The target was a nucleoside kinase from Bacillota, possibly a single domain of it: MTPTRKQQLFLISGASCVGKSTLCEELFHRETAYIVLESDLIWREVYDTPEDNYRAFRQVWMRICSNVSQIGLPVVLCGCAIPEQFEALPERALFTETHYLAAVCNDAEMRRRICEGRGVTDEKWIRSSLDFNRWLRENAGQTTPKITLLDTTSLTPQQAAVLADRWITERLKP

The starting binder was a nanobody, numbered sequentially along its chain, as is the target: QVQLVESGGGLVQAGGSLRLSCAASGSISIRIKSGWYRQAPGKQRELVAAIFPPGTIIYADSVKGRFTLSRDNAKNTVYLQMNSLKPEDTAVYYCNVISSGDYWGQGTQVTVSS

Computed backbone of the complex, before any changes:
């Protein structure tokens, strides 16, 4: 049985405080030709699967996204996916195409956003977020498929959303 | 105060394998962020592998495909399986867990001889 219709999934990731959540909120409120979903909506209080390193969490979201995409619109999932862990799952076969974007920013701006946005001097969260953000900046070109980087260092949320929308719409073309 | 107990380090020949374990005390949850870092003499500490909830596991490029991070949440333990070890992997390996606090193990020496 071979899919006869394009089923595209767009995944937007990023470390805490790089602007991913505000970017995704901006995309959600735009009048677009795709459906935006936020994976953190059900995380922790509703569905948390740390025992398998969140494998079941990823599988649930892939199946939800596949079901939603059957109406003929692409799906944008915010959070929870980089290629290594998503592409290896059986549910990957539910999509004809997957596209990865990660919001990143430089270390100084990231520290500023964490401190100002949370009112927090919590170095453990700052260091943790910097580690993941740095990994994305250094490794996006080495994943399969590659992760497109969106540098939000000097962008407003609205500007980031315009660029993310362009990234999506460019890949919707036949 | 030592709240993470690391084990499994040692001396091994190139091409060999080691499995590091990091048992966290019951008051420290490994479920939020956990992973392994290493520091070779004269170098800065570097990330080796880490799990970022919900569901991101990353590896340093130099260890990708050879090292595997895993957790047993029931035992509150973090593991690092290290295969195809190279002399360049020689370092002190540190377990890190972030939950209510930022917890680090004392470090375990891994030495890979040629």
């Amino acid at each position: 049985m071979t899919p006869t219709r394009k089923q595209q999934l767009f995944l937007i990731s990023g470390a805490s405080c790089v602007g991913k959540s505000t970017l995704c909120e901006e995309l959600f409120h735009r009048e677009t030709a795709y459906i935006v979903l936020e994976s953190d909506l059900i995380w922790r209080e509703v569905y948390d699967t740390p025992e398998d390193n969140y494998r079941a969490f990823r599988q649930v979201w892939m199946r939800i996204c596949s079901n939603v995409s059957q109406i003929g619109l692409p799906v944008v999932l915010c959070g929870c996916a980089i290629p290594e862990q998503f592409e290896a799952l059986p549910e990957r076969a539910l999509f004809t195409e997957t596209h990865y974007l990660a919001a990143v920013c430089n270390d100084a701006e990231m520290r500023r956003r964490i401190c100002e946005g949370r009112g927090v001097t919590d170095e453990k969260w700052i260091r943790s977020s910097l580690d993941f953000n740095r990994w994305l900046r250094e490794n996006a070109g080495q994943t399969t498929p590659k992760i497109t980087l969106l540098d939000t260092t000097s962008l407003t949320p609205q500007q980031a959303a315009v660029l993310a929308d362009r990234w999506i719409t460019e890949r919707l073309k036949p | 105060q030592v709240q993470l107990v690391e084990s499994g380090g040692g001396l091994v020949q190139a091409g060999g394998s080691l499995r590091l374990s990091c048992a966290a005390s019951g008051s420290i949850s490994i479920r939020i962020k956990s992973g392994w870092y290493r520091q070779a003499p004269g170098k800065q500490r570097e990330l080796v592998a880490a799990i970022f909830p919900p569901g991101t596991i990353i590896y340093a490029d130099s260890v990708k495909g050879r090292f595997t991070l895993s957790r047993d949440n029931a035992k509150n333990t973090v593991y690092l399986q290290m295969n195809s070890l190279k002399p360049e992997d020689t370092a002190v390996y540190y377990c890190n867990v972030i939950s209510s606090g930022d917890y680090w193990g004392q470090g375990t020496q891994v030495t890979v001889s040629s």

All structures and binding outcomes here are computed predictions, and none comes from an experiment.

The first variant changed the binder's Gly55 to Phe in CDR2, where the glycine backbone had hydrogen-bonded to the target's Arg58. Predicted binding was far worse than that of the starting design, which remained the template, the best design so far. No reliable binding arrangement emerged. Glycine permits tight backbone turns and takes little room, and a large ring may have compromised either property.

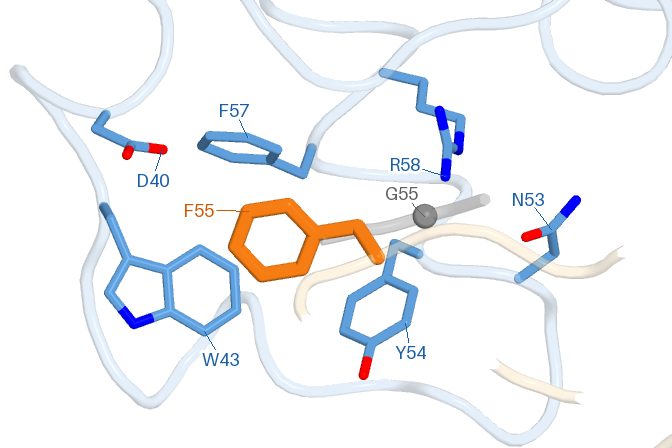
Gly55 to Phe near the target's Phe57 and Arg58, with the old side chain in gray, the new one in orange and target residues in blue. Each close-up shows one of several predicted models, with close polar atoms joined by dashes; the description keeps to bonds found in a majority of the models.

The next variant combined Lys33 to Asn in CDR1 with Thr56 to Met in CDR2. Lys33 had sat near the like charge of the target's Arg127, and Thr56 had rested against its Ile82 and Phe132. Per the model, the pair probably lowered affinity sharply. The binder could not be placed with confidence, so any relief of charge repulsion was apparently outweighed, though neither substitution could be singled out.

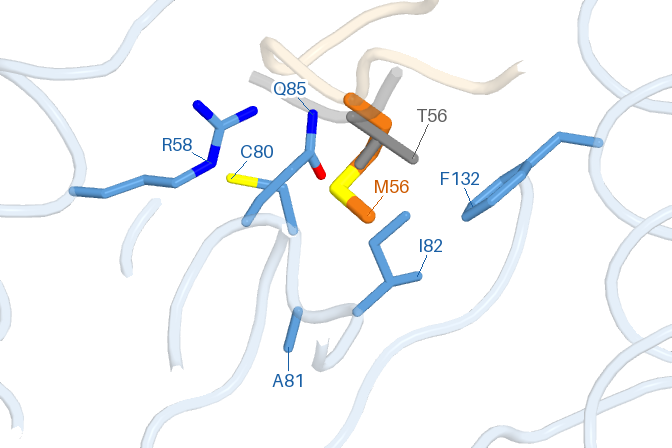
Thr56 to Met beside the target's Cys80, Ile82 and Phe132.

Pro54 to Phe altered a CDR2 residue that lay against the target's aromatic Trp43, Tyr54 and Phe57. The computed effect on binding was negative, and the geometry of the complex was uncertain. Although aromatic rings often pair well, a broad, rigid ring may have fitted this cluster poorly.

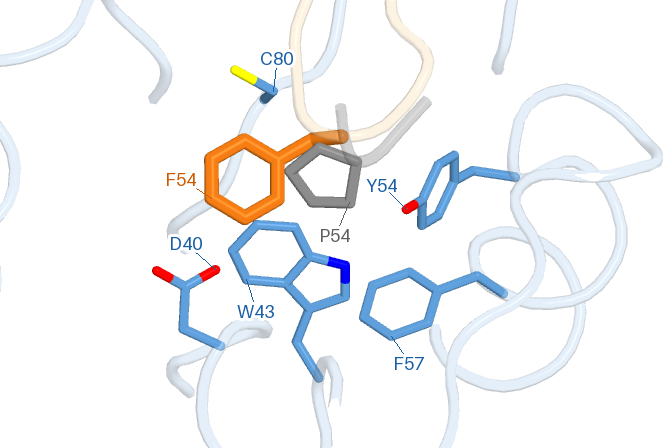
Pro54 to Phe among the target's Trp43, Tyr54 and Phe57.

Pro54 to Arg replaced the same proline, with the same aromatic neighbors. Against the template, the predicted outcome was a heavy loss, with no dependable placement of the binder. Burying a charge in this largely nonpolar site may have been costly, even with the target's Asp40 nearby.

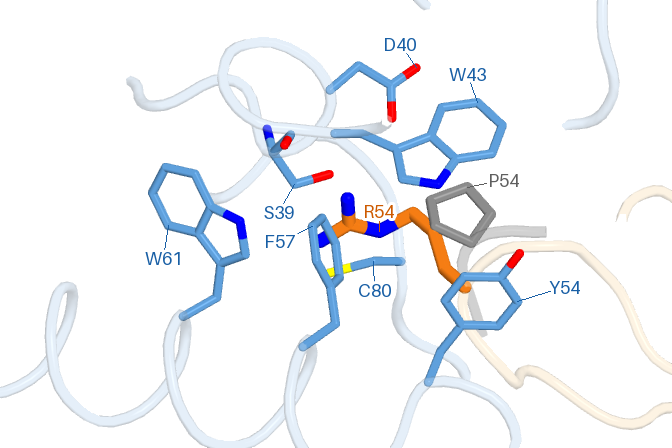
Pro54 to Arg, overlaid on the template's pose, near the target's Asp40, Trp43, Tyr54 and Phe57.

Ile57 to Glu and Ile58 to Val came together in CDR2. Ile57 had touched the target's Asn53 and Gln85, with a backbone hydrogen bond to the latter, while Ile58 had leaned on its Phe132 and Trp135. Modelled binding was better, and this variant became the template.

Glu57 kept the backbone bond and hydrogen-bonded to Asn53, and Val58 retained both aromatic partners. Elsewhere, the binder's Leu47 met Trp135, its Phe52 met Asp131 and its Pro54 traded Phe57 for Cys80, while its Pro53 left Trp43 and Tyr54. A polar residue plausibly suited the amides around position 57, but the smaller valine could also have helped the loop settle.

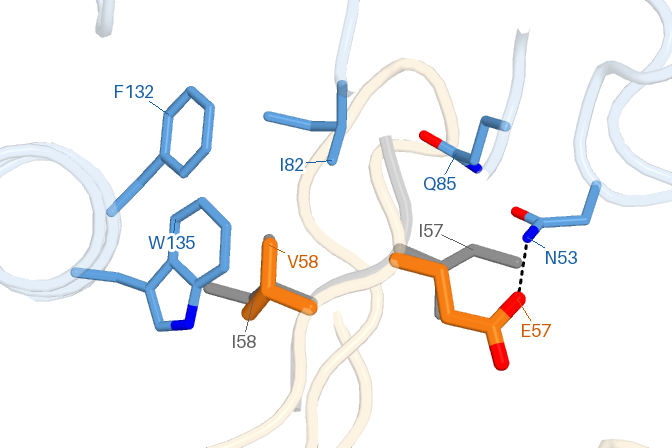
Ile57 to Glu and Ile58 to Val with the target's Asn53, Gln85, Phe132 and Trp135.

Pro54 to Met was then paired with Gly101 to Val in CDR3. The proline now contacted the target's Trp43, Tyr54 and Cys80, whereas the glycine only grazed its Lys124. Affinity was predicted to fall steeply. No trustworthy complex was obtained, and this variant alone could not show which loop was responsible.

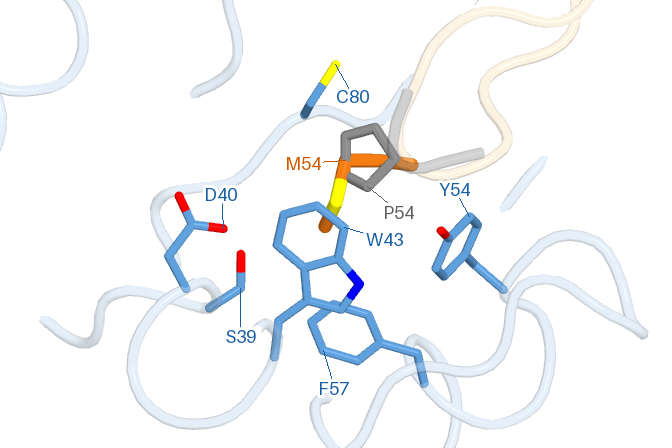
Pro54 to Met near the target's Trp43, Tyr54 and Cys80.

Another variant joined Arg31 to Leu in CDR1 with Val58 to Leu. Arg31 had touched the target's Pro50 and formed a salt bridge with its Glu51, and Val58 had sat against its Phe132 and Trp135. The expected effect on binding was strongly negative, and the binder's position was unresolved. Leucine could not supply the salt bridge at 31, and its different branching may have fitted badly at 58.

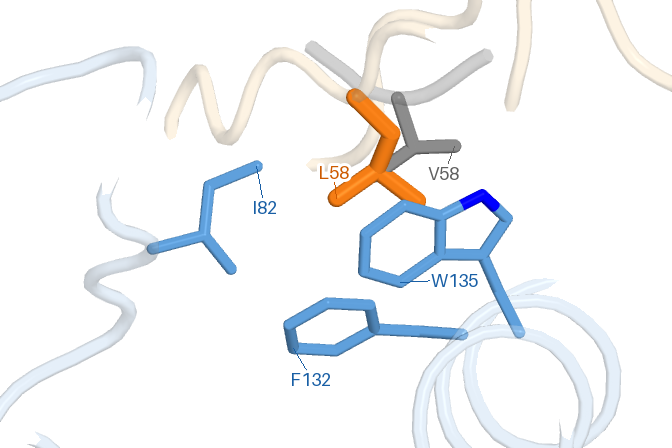
Val58 to Leu beside the target's Ile82, Phe132 and Trp135.

Ser99 to Gln and Ser100 to Asp changed CDR3. Ser99 had brushed the target's Lys124 and Trp125, and the backbone of Ser100 had hydrogen-bonded to Lys124. The computed outcome was a loss relative to the template. Both new residues made only glancing contact, and Asp100 formed no salt bridge with the lysine. The disappearance of the backbone bond may have contributed.

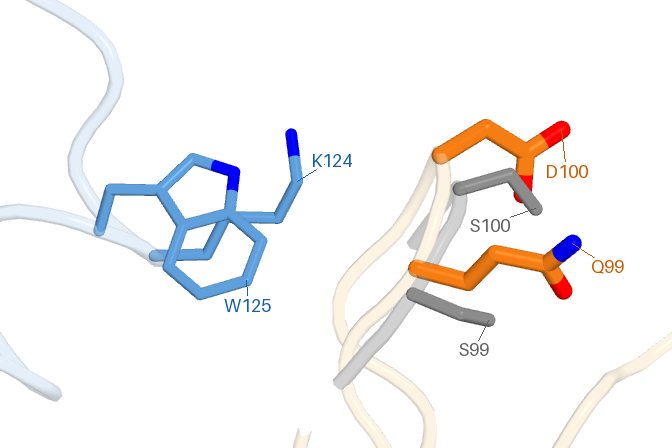
Ser99 to Gln and Ser100 to Asp near the target's Lys124 and Trp125.

Phe52 to Ile in CDR2 accompanied Ile98 to Glu in CDR3. Phe52 had covered the target's helical residues Ser128, Asp131 and Phe132, and Ile98 had nestled against its Lys124 and Trp125. Predicted binding was much worse than the template's, with no convincing arrangement of the chains. Both substitutions removed nonpolar surface facing this helix, and either might have loosened the fit.

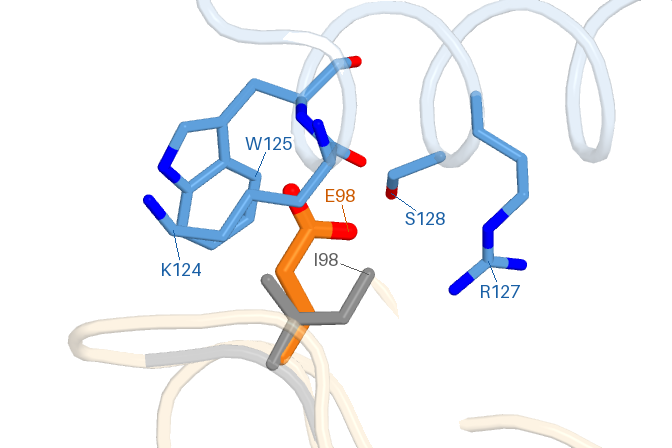
Ile98 to Glu, overlaid on the template's pose, near the target's Lys124, Trp125 and Arg127.

Gly101 to Val was next made alone, at the residue that only skimmed the target's Lys124. Per the model, it probably reduced affinity greatly, and the complex was poorly defined. So slight a contact did not explain this, but CDR3 may have needed a backbone shape that valine disfavors. This substitution could by itself have accounted for the earlier loss alongside Pro54 to Met.

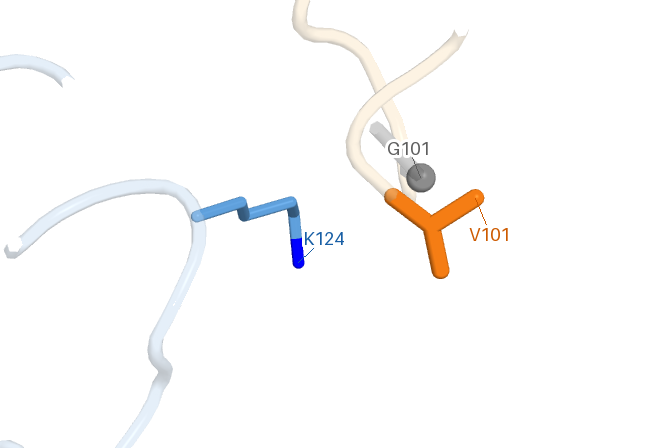
Gly101 to Val, overlaid on the template's pose, beside the target's Lys124.

Ile32 to Glu changed a CDR1 residue that had rested on the target's Trp125. The predicted effect on binding was strongly positive, and this variant became the template.

Glu32 stayed against Trp125 and added a salt bridge to the target's Arg44. The binder's Pro53 gained contact with Trp43 and Trp125, while its Ser100 lost the backbone bond to Lys124. Glutamate probably suited the site because its methylene groups could lie along the ring while its carboxylate reached the arginine.

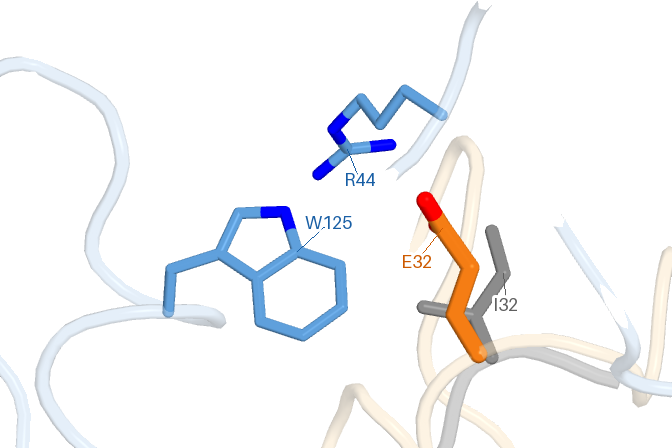
Ile32 to Glu with the target's Arg44 and Trp125.

Pro53 to Ser and Pro54 to Met replaced adjacent CDR2 prolines. Pro53 had contacted the target's Trp43 and Trp125, and Pro54 its Trp43 and Tyr54. Compared with the template, the modelled outcome was a loss.

Met54 kept those partners and added Phe57, but Ser53 only grazed Trp43 and Cys80. The binder's Lys33 and Asn73 gained hydrogen bonds, yet its Glu32 lost both Arg44 and Trp125. Removing the prolines may have shifted the neighboring CDR1.

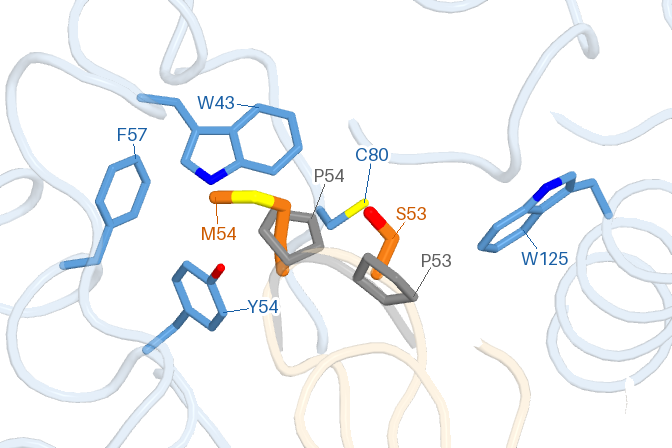
Pro53 to Ser and Pro54 to Met near the target's Trp43, Tyr54, Phe57 and Trp125.

Pro54 to Leu was combined with Gly55 to Ser. The proline had lain against the target's Trp43 and Tyr54, and the glycine backbone now hydrogen-bonded to its Gln85. Computed binding was far weaker than the template's, and no credible complex emerged. Both variants replacing Gly55 had thus fared badly, suggesting a need for glycine, although leucine could have shared the blame here.

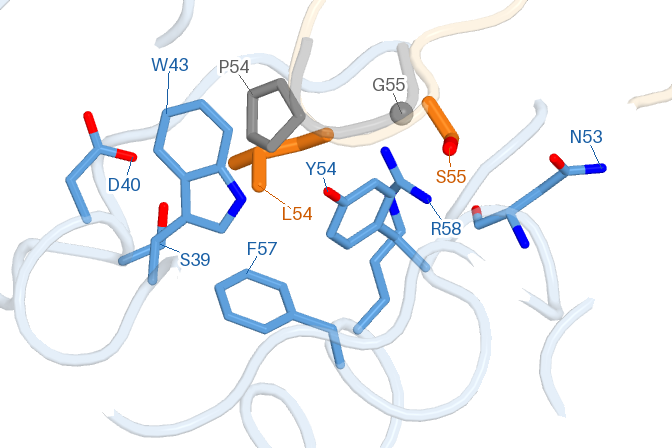
Pro54 to Leu and Gly55 to Ser near the target's Trp43, Tyr54, Phe57 and Arg58.

Pro54 to Met was also tried with Thr56 to Gln. In the template, Pro54 touched the target's Trp43 and Tyr54, and Thr56 its Ile82 and Phe132. The model indicated that the pair probably raised affinity, and this variant became the template.

Met54 lay against Trp43 and Phe57, while Gln56 kept the threonine's partners and reached Cys80. The binder's Val58 gained Ile82, although its Pro53 left Trp43 and its Glu57 lost the hydrogen bond to Asn53. Flexible, uncharged methionine may have fitted the aromatic cluster when Pro53 and Gly101 were intact, but its contribution could not be separated from glutamine's.

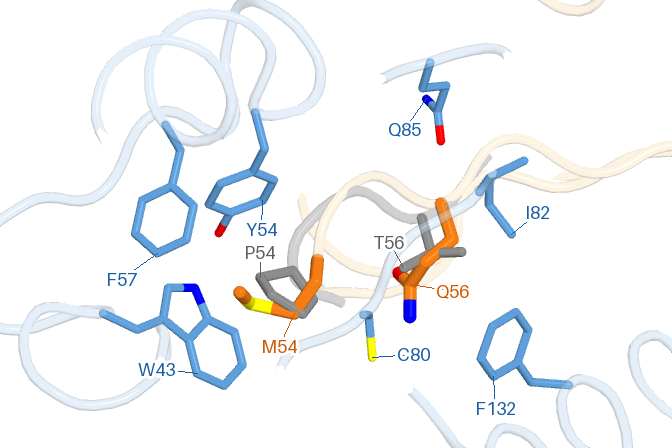
Pro54 to Met and Thr56 to Gln with the target's Trp43, Phe57, Cys80, Ile82 and Phe132.

Pro53 to Arg came with Asp102 to Gln in CDR3. Pro53 had rested on the target's Trp125, while Asp102 had touched its Lys124 and formed a salt bridge with its Arg127. The expected effect on binding was negative.

Arg53 merely brushed Trp43 and Tyr54, and Gln102 touched Arg127 without pairing charges. The binder's Glu32 moved to Ser128, losing Arg44 and Trp125 as it had with Ser53. This suggested that Pro53 helped position CDR1, though the missing Asp102 salt bridge could also have mattered.

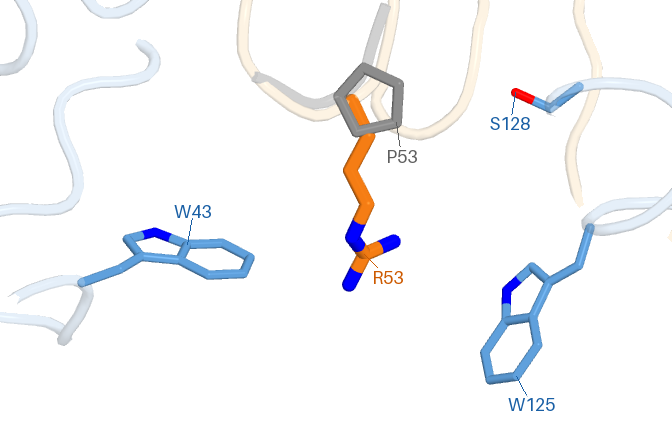
Pro53 to Arg near the target's Trp43, Trp125 and Ser128.

Val58 to Leu was paired with Ile98 to Glu. Val58 had contacted the target's Ile82, Phe132 and Trp135, and Ile98 its Lys124 and Trp125. The predicted outcome was a large loss against the template, with the binder's placement uncertain. Each substitution had appeared in an earlier steep loss, but neither was tested alone. Poorer nonpolar packing at either site was a plausible cause.

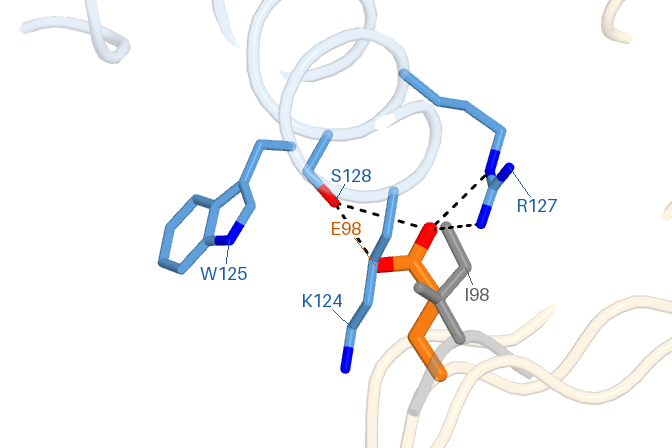
Ile98 to Glu near the target's Lys124, Trp125 and Arg127.

The best design overall carried Ile32 to Glu, Pro54 to Met, Thr56 to Gln, Ile57 to Glu and Ile58 to Val. It was predicted to bind far better than the starting design, with a confidently modelled interface: QVQLVESGGGLVQAGGSLRLSCAASGSISIREKSGWYRQAPGKQRELVAAIFPMGQEVYADSVKGRFTLSRDNAKNTVYLQMNSLKPEDTAVYYCNVISSGDYWGQGTQVTVSS

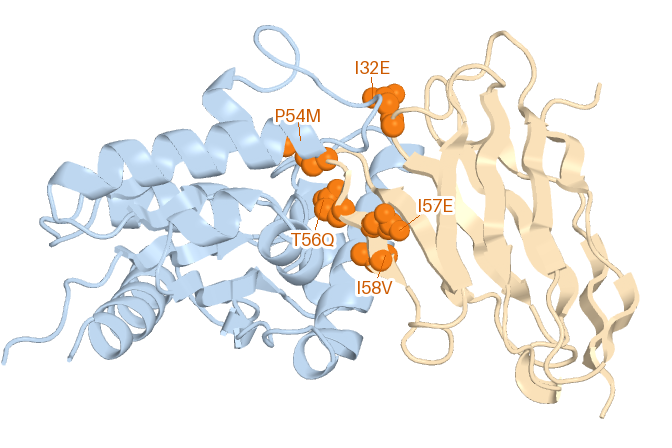
The final complex, with the target in pale blue, the binder in pale orange and the side chains that differ from the start as orange spheres.

Against this target, the predictions favored a binder whose CDR2 covered nonpolar patches: Phe52 on the target's Phe132, Pro53 on Trp125, flexible Met54 on Trp43 and Phe57, Gln56 reaching Cys80 and Ile82, and compact Val58 on Phe132 and Trp135, with polar Glu57 alongside. The binder's Ile98 added nonpolar contact with Lys124 and Trp125.

The clearest single predicted gain came from an acidic side chain at binder position 32, able to touch the target's Trp125 while pairing with its Arg44. The favored design also kept salt bridges from its Arg31, Lys64 and Asp102 to the target's Glu51, Glu84 and Arg127, respectively, and hydrogen bonds from its Tyr37 and Asn96 to Arg127.

The predictions argued against bulk at the binder's Gly55 and Gly101, and against Phe or Arg at position 54. On weaker evidence from paired substitutions, they also discouraged replacing Pro53, Phe52 or the CDR3 serines, giving up the Arg31 or Asp102 salt bridge, and placing Leu at 58 or Glu at 98.